# A nanobody against a Nostoc dienelactone hydrolase family protein

The starting design is a nanobody (VHH) that rests all three of its CDR loops on a dienelactone hydrolase family protein from Nostoc. Every structure and outcome described here is computed, and none is measured.

Target sequence: MASPNSTGKVGSVGFCLGGKLAYFMAIRTDADANVSYYGVDIDKNLGEATKIQKPLILHLGENDEFVSPTAQASIQQGMKDNPLVTIYRYEGVSHGFNRVGSSAYRQEAAELARDRTLAFLKQHLGSGVKV

Starting binder: QVQLVESGGGLVQAGDSLRLACAASGIIFRIYEMGWFRQAPGKEREYIARISSLGSRTYYADSVKGRYTISRDNAKNTAYLQMNSLKPEDTANYYCAASKNTWDTTSPSWYDYWGQGTQVTVSS

The predicted pose of the binder on its target:
Amino acid sequence: MASPNSTGKVGSVGFCLGGKLAYFMAIRTDADANVSYYGVDIDKNLGEATKIQKPLILHLGENDEFVSPTAQASIQQGMKDNPLVTIYRYEGVSHGFNRVGSSAYRQEAAELARDRTLAFLKQHLGSGVKV
Amino acid sequence: QVQLVESGGGLVQAGDSLRLACAASGIIFRIYEMGWFRQAPGKEREYIARISSLGSRTYYADSVKGRYTISRDNAKNTAYLQMNSLKPEDTANYYCAASKNTWDTTSPSWYDYWGQGTQVTVSS
Repeated sequence: MASPNSTGKVGSVGFCLGGKLAYFMAIRTDADANVSYYGVDIDKNLGEATKIQKPLILHLGENDEFVSPTAQASIQQGMKDNPLVTIYRYEGVSHGFNRVGSSAYRQEAAELARDRTLAFLKQHLGSGVKV
Repeated sequence: QVQLVESGGGLVQAGDSLRLACAASGIIFRIYEMGWFRQAPGKEREYIARISSLGSRTYYADSVKGRYTISRDNAKNTAYLQMNSLKPEDTANYYCAASKNTWDTTSPSWYDYWGQGTQVTVSS
């Protein structure tokens, strides 16, 4: 059954601390698609990564001061074999690169991350997703 | 359905140039990294070049660095490989490929979609 306005599916999108929440949504809830922008402390919670049961994408900034290169490597290693997880890394950008108006904002990376997020949400939530 | 279609191959003389094109359909082209690989008869598929989703970063295998240039036109959903100063050892079937992965994309296993290839033959 298809509806032009809704599929009955639910997504989550979170930034920074909300990005940590989106990771846990993919583990602990039935949310159908989950998007984490520069989620903090995910590397400190990889013990639950084997429990990810719903689609999840992570957007990580290469130069993120709160999500270090070591943390990013741990996240990749902990999730690399899970087909539900896709990790995108953005060269030359820092924490908060998607926040318009901040000094961290980087338009090209933010627009690419948005395109990837929209494609992901459309894939897993169907035509009822509005952005 | 996703399709990547290469074109521009052919028979050329050593020292000549060729430009390959890879036309994509069935994907949102701009979110993918694009790569070029080649395979000579009896040899394994060899990484040649890759380009980031927005075209801001390009990378080359040492065997072609300085002679080949990868580019993309996201408005036309097309990637290109400009090959200059061609040598007989460049003779191969050339493949374009697309990957959502932004980590190590020099290995064929990281690419999600592949073209069927276009033959380049360089005579001495």

Numbering runs sequentially along each chain, without an antibody scheme. In CDR1, the binder's R30 forms a salt bridge with D115 on a target helix. I31 lies against L112, D115 and R116 of that helix, and its backbone hydrogen bonds to R116.

In CDR2, S53 touches the target's L112 and hydrogen bonds to R116, L54 covers E108 and L112, and R57 and Y59 engage the loop residue E91. In CDR3, T102 hydrogen bonds to the backbone of R89 on a target strand, while W103 rests on Q76, I87 and R89.

Each step changes the working design, meaning the best so far, and is compared with it.

## The helix face around L112 and R116

Step 1. The binder bearing S53->N is predicted to underperform the working design by a wide margin. Serine fits against the target's L112 and hydrogen bonds to R116. Asparagine can also make hydrogen bonds, but it yields no reliable pose, so its contacts cannot be read. Its larger amide may lack room here. Serine stays.

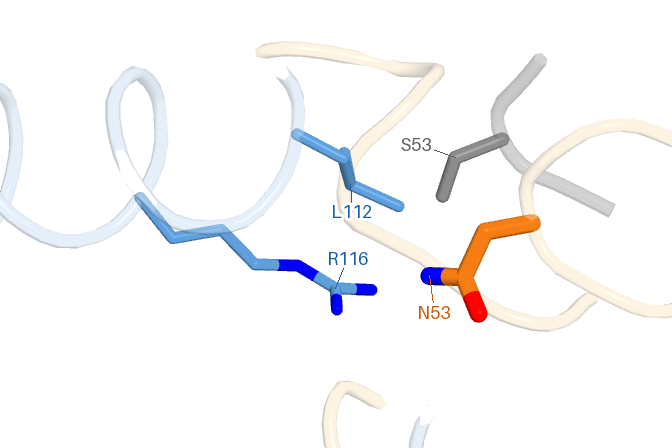
S53->N near the target's L112 and R116, with the old side chain gray, the new one orange and target residues blue. In every panel, a dashed line is a polar contact in that particular model; the text counts only contacts that most of the models share.

Step 2. With S53->D installed, the binder is expected to prove an inferior binder. Aspartate might seem a natural partner for the target's R116, yet again no trustworthy pose emerges. Aspartate and asparagine are similar in size and both more polar than serine, which suggests that the spot beside L112 tolerates such groups poorly. The working design is unchanged.

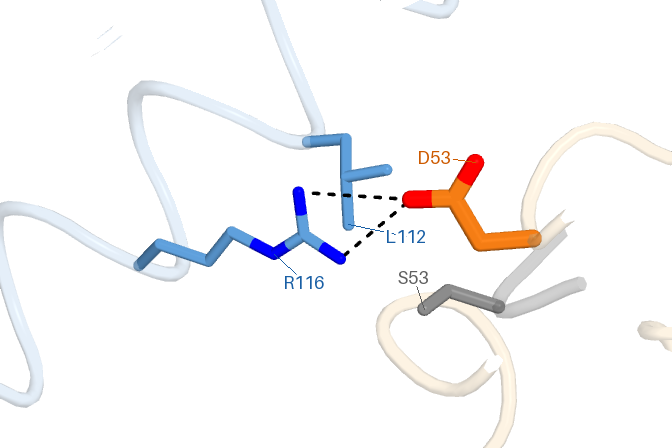
S53->D with the target's L112 and R116.

Step 3. The I31->F variant is set against the working design, and its predicted binding is superior. Phenylalanine keeps isoleucine's contacts with the target's L112, D115 and R116, including the backbone hydrogen bond, and also reaches A119 one turn along the helix. Charged residues have nonpolar carbons too, and a broad ring can cover them along with leucine and alanine. That wider coverage plausibly outweighs the loss of the binder's S53 contact with L112. F31 is carried forward.

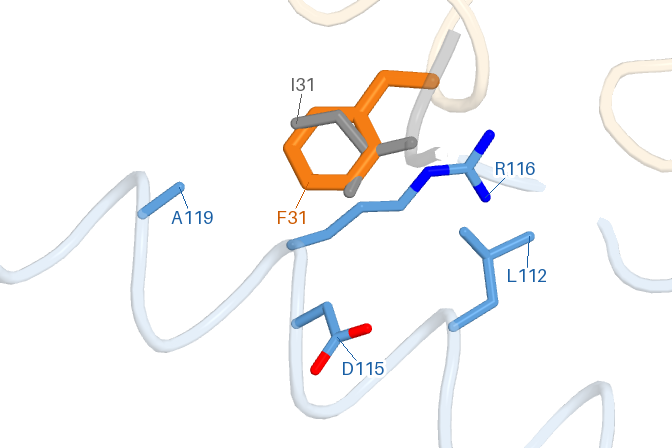
I31->F with the target's L112, D115, R116 and A119.

## Across the three CDR loops

Step 4. Adding S53->A, T102->S and T105->S to the binder should make binding tighter. Alanine gives up serine's hydrogen bond and only grazes the target's L112 and R116, so that bond appears dispensable. T102 has no stable contact by this stage, and its replacement just brushes R89. Position 105 makes no lasting contact in either form.

Elsewhere, the binder's R30 now lies against D115, and L54 gains E91 and A109. Smaller side chains may let the loops settle closer, although no single substitution can be credited. All three enter the working design.

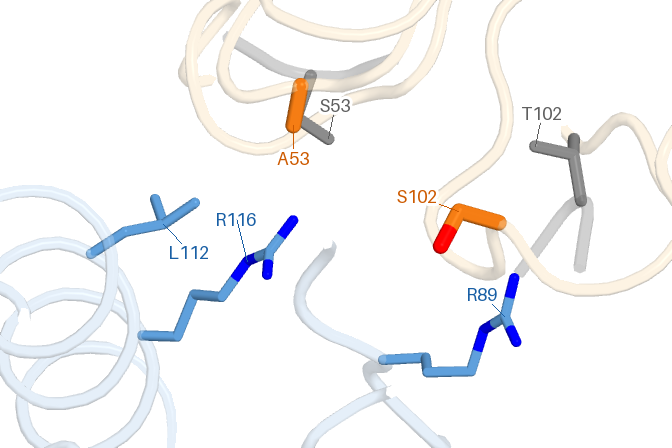
T102->S and S53->A with the target's R89, L112 and R116.

Step 5. R30->N, L54->H and S102->M together vs. the working design: much weaker in the prediction. Asparagine loses the salt bridge to the target's D115 and only skims L112. Histidine keeps E108 and L112 but loses E91 and A109. Methionine gains contacts with Y90 and E91, plus a backbone-to-backbone hydrogen bond with R89.

The whole pose shifts. The binder's S52 and S56 move their hydrogen bonds from E91 to E108, R50 pairs with E91, and R57 loses its salt bridge to E62. The new contacts apparently do not repay the lost ones, and the set is dropped.

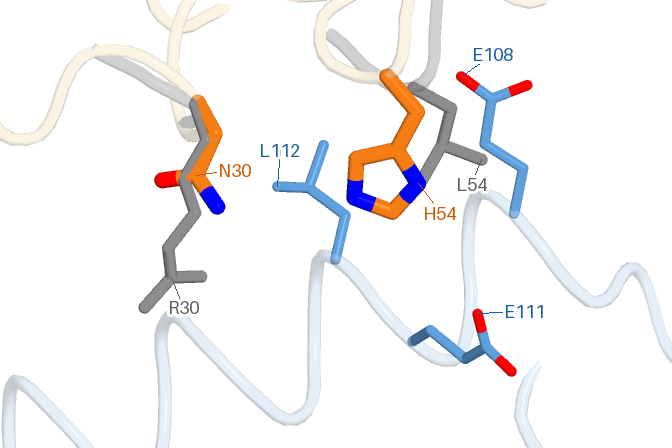
L54->H and R30->N with the target's E108, E111 and L112, the old binder laid onto the new pose.

Step 6. The binder bearing F31->I, S52->G and S56->N is predicted to underperform the working design. Returning to isoleucine gives up the target's A119. Both serine hydroxyls donate hydrogen bonds to E91, whereas neither glycine nor asparagine holds a contact.

The binder's R57 and Y59 take up bonds to E91 and A53 meets L112, but R30 and L54 lose some packing. Since step 3 already favors phenylalanine over isoleucine, this result cannot tell us what the serines are worth. None of these substitutions is kept.

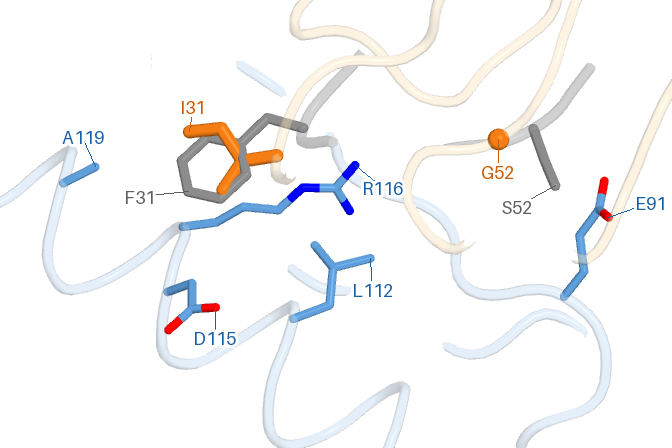
F31->I and S52->G with the target's E91, L112, D115, R116 and A119.

Step 7. With I28->Y, R30->K and W103->E installed, the binder is expected to prove far inferior. Position 28 trades a glancing contact with the target's A119 for one with V131. Lysine preserves both the packing and the salt bridge at D115.

The largest change is at position 103. Tryptophan spreads over the target's L60, Q72, A73, Q76 and R89, while glutamate offers only a hydrogen bond to Q76. The binder's W110 also leaves Q76, though S102 gains a bond to the R89 backbone. Losing the large ring is the likeliest cause, but it is not tested alone. The working design stands.

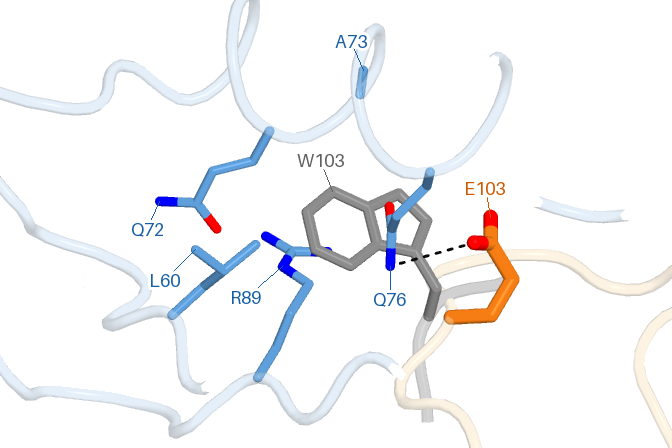
W103->E with the target's L60, Q72, A73, Q76 and R89.

## CDR1 along the helix

Step 8. The F31->H variant is set against the working design, and its computed binding is far inferior. Histidine retains the target's D115 and R116 and the backbone hydrogen bond, but loses the nonpolar L112 and A119. The binder's R30 and L54 also lose packing against D115 and E91, respectively. Aromatic character alone seems insufficient when the ring is smaller and more polar. F31 remains.

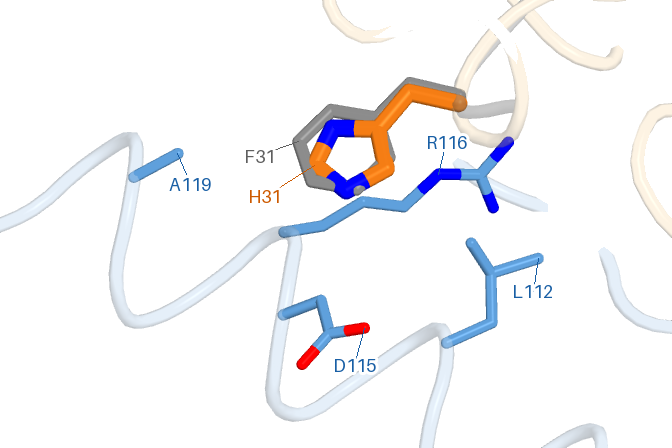
F31->H with the target's L112, D115, R116 and A119.

Step 9. Adding F31->N to the binder should make binding much weaker. Asparagine touches the target's L112 and R116 but misses D115 and A119, and the binder's L54 slips off E91 and A109. The backbone hydrogen bond survives with isoleucine, phenylalanine, histidine and asparagine, so it cannot account for their differences. Nonpolar surface and reach fit the pattern better. Phenylalanine is retained.

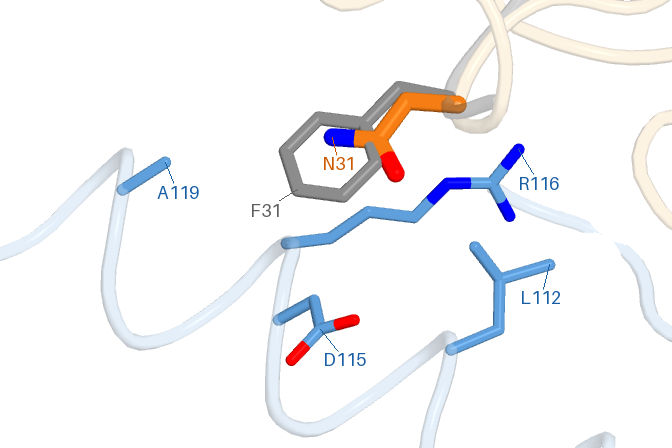
F31->N with the target's L112, D115, R116 and A119.

Step 10. R30->I vs. the working design: far weaker, as modelled. Arginine lies along the target's D115 and pairs with its negative charge. Isoleucine contacts L112 instead, and the binder's L54 again loses E91 and A109. This single substitution suggests that hydrophobic contact cannot replace the long, positive side chain at position 30, even though it suits the position next door. R30 stays.

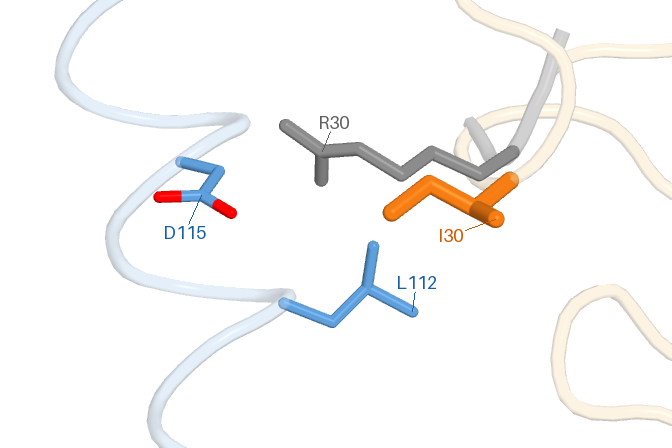
R30->I with the target's L112 and D115.

## CDR2 and its neighboring loops

Step 11. The binder bearing L54->I is predicted to underperform the working design. Leucine spans the target's E91, E108, A109 and L112, linking loop and helix, while isoleucine holds only E108 and L112. The two are isomers, so shape is the probable explanation: isoleucine branches nearer the backbone and places its bulk differently. Leucine is kept.

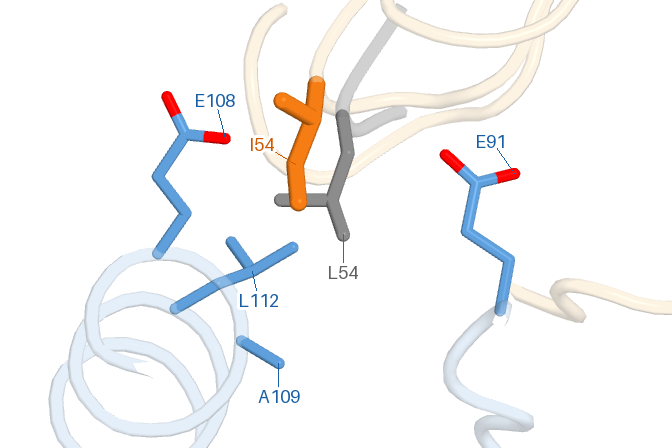
L54->I with the target's E91, E108, A109 and L112.

Step 12. With F31->Y, L54->R and N101->D installed, the binder is expected to prove greatly inferior. Beforehand, F31 and L54 supply much of the packing on the target helix, while N101 only brushes I87. The variant has no dependable pose. Adding a hydroxyl and a charge at two packing positions could be disruptive, but the cause cannot be assigned. All three are discarded.

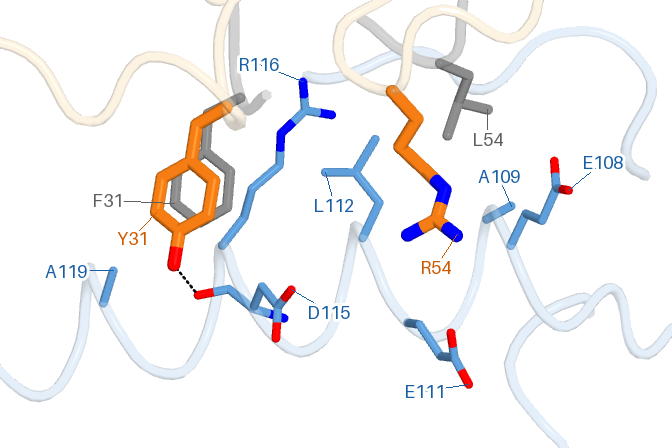
F31->Y and L54->R with the target's helix residues, including E108, L112, R116 and A119.

Step 13. The variant combining R30->S, R57->T and K100->S is set against the working design, and its predicted binding is far inferior. In the working design, R30 pairs with the target's D115, R57 pairs with E62 and rests on E91, and K100 lies against T86. The shorter, neutral replacements give no convincing pose. Removing three positive charges near acidic residues is a plausible cause, and step 10 already shows position 30 to be sensitive. The original residues remain.

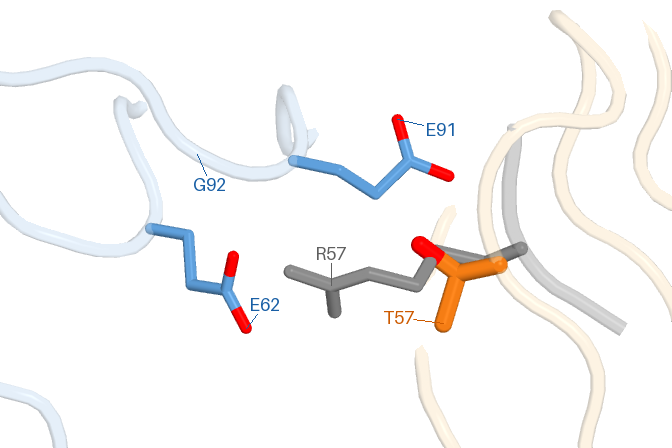
R57->T with the target's E62, E91 and G92.

## CDR3 and the target strand

Step 14. Adding S99->R to the binder should make binding tighter. Neither serine nor arginine has a persistent contact with the target, so direct interactions do not explain the gain.

The rest of CDR3 does change. The binder's N101 meets T86, and S102 gains hydrogen bonds with Q76 and the R89 backbone. Meanwhile, W103 leaves Q72 and R89, and W110 leaves Q76. Arginine may act indirectly by reshaping the loop. R99 joins the working design.

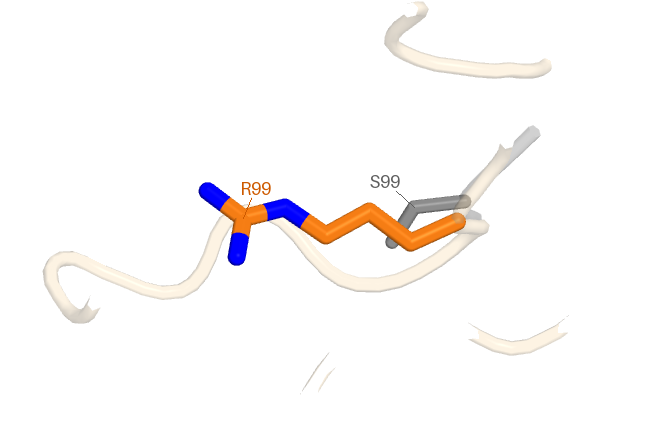
S99->R, with no target residue close enough to be drawn.

Step 15. S102->Q vs. the working design: weaker by prediction. Serine now lies against the target's Y88 and R89 and hydrogen bonds with Q76 and the backbones of I87 and R89. Glutamine keeps the backbone-to-backbone bond with I87 and the packing on R89, but loses the rest. A short hydroxyl side chain seems better suited to sitting this close to the strand. S102 stays.

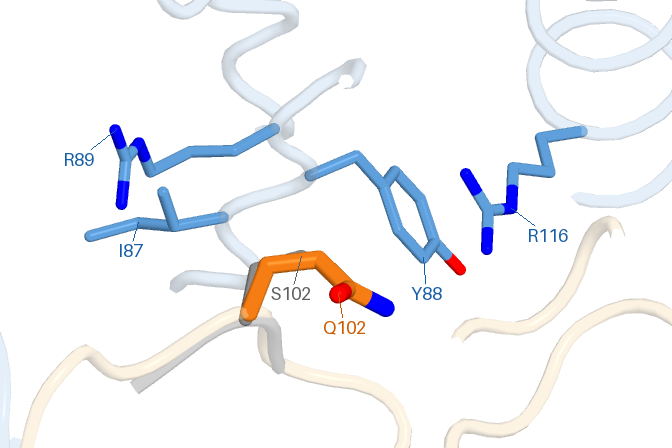
S102->Q with the target's I87, Y88, R89 and R116.

## The complete interface

The best design overall is the one from step 14, carrying I31->F, S53->A, S99->R, T102->S and T105->S. It is predicted to bind far better than the starting design, and its interface is modelled with confidence.

Final binder: QVQLVESGGGLVQAGDSLRLACAASGIIFRFYEMGWFRQAPGKEREYIARISALGSRTYYADSVKGRYTISRDNAKNTAYLQMNSLKPEDTANYYCAARKNSWDSTSPSWYDYWGQGTQVTVSS

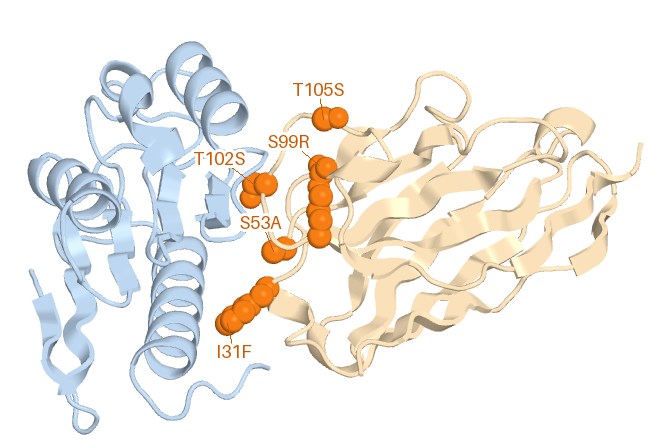
The final complex, with the target pale blue, the binder pale orange and side chains that differ from the start as orange spheres.

Along the target helix, the predictions favor a large nonpolar ring at binder position 31, reaching from L112 to A119, and a long positive side chain at 30 to pair with D115. They prefer leucine at 54 and a small residue at 53. In the best model, the hydroxyls of the binder's S52 and S56 hold E91, and R57 pairs with E62, although none of these is tested alone.

At the strand, the predictions favor serine at binder position 102, with arginine at 99 apparently helping indirectly. The binder's K100 and N101 rest on T86, D104 pairs with R89, W103 covers Q76, K80 and I87, and W110 also meets K80.

The single substitutions argue against histidine or asparagine at 31, isoleucine at 30 or 54, asparagine or aspartate at 53, and glutamine at 102. The combined ones suggest, less firmly, avoiding the loss of the W103 ring or of several positive charges at once.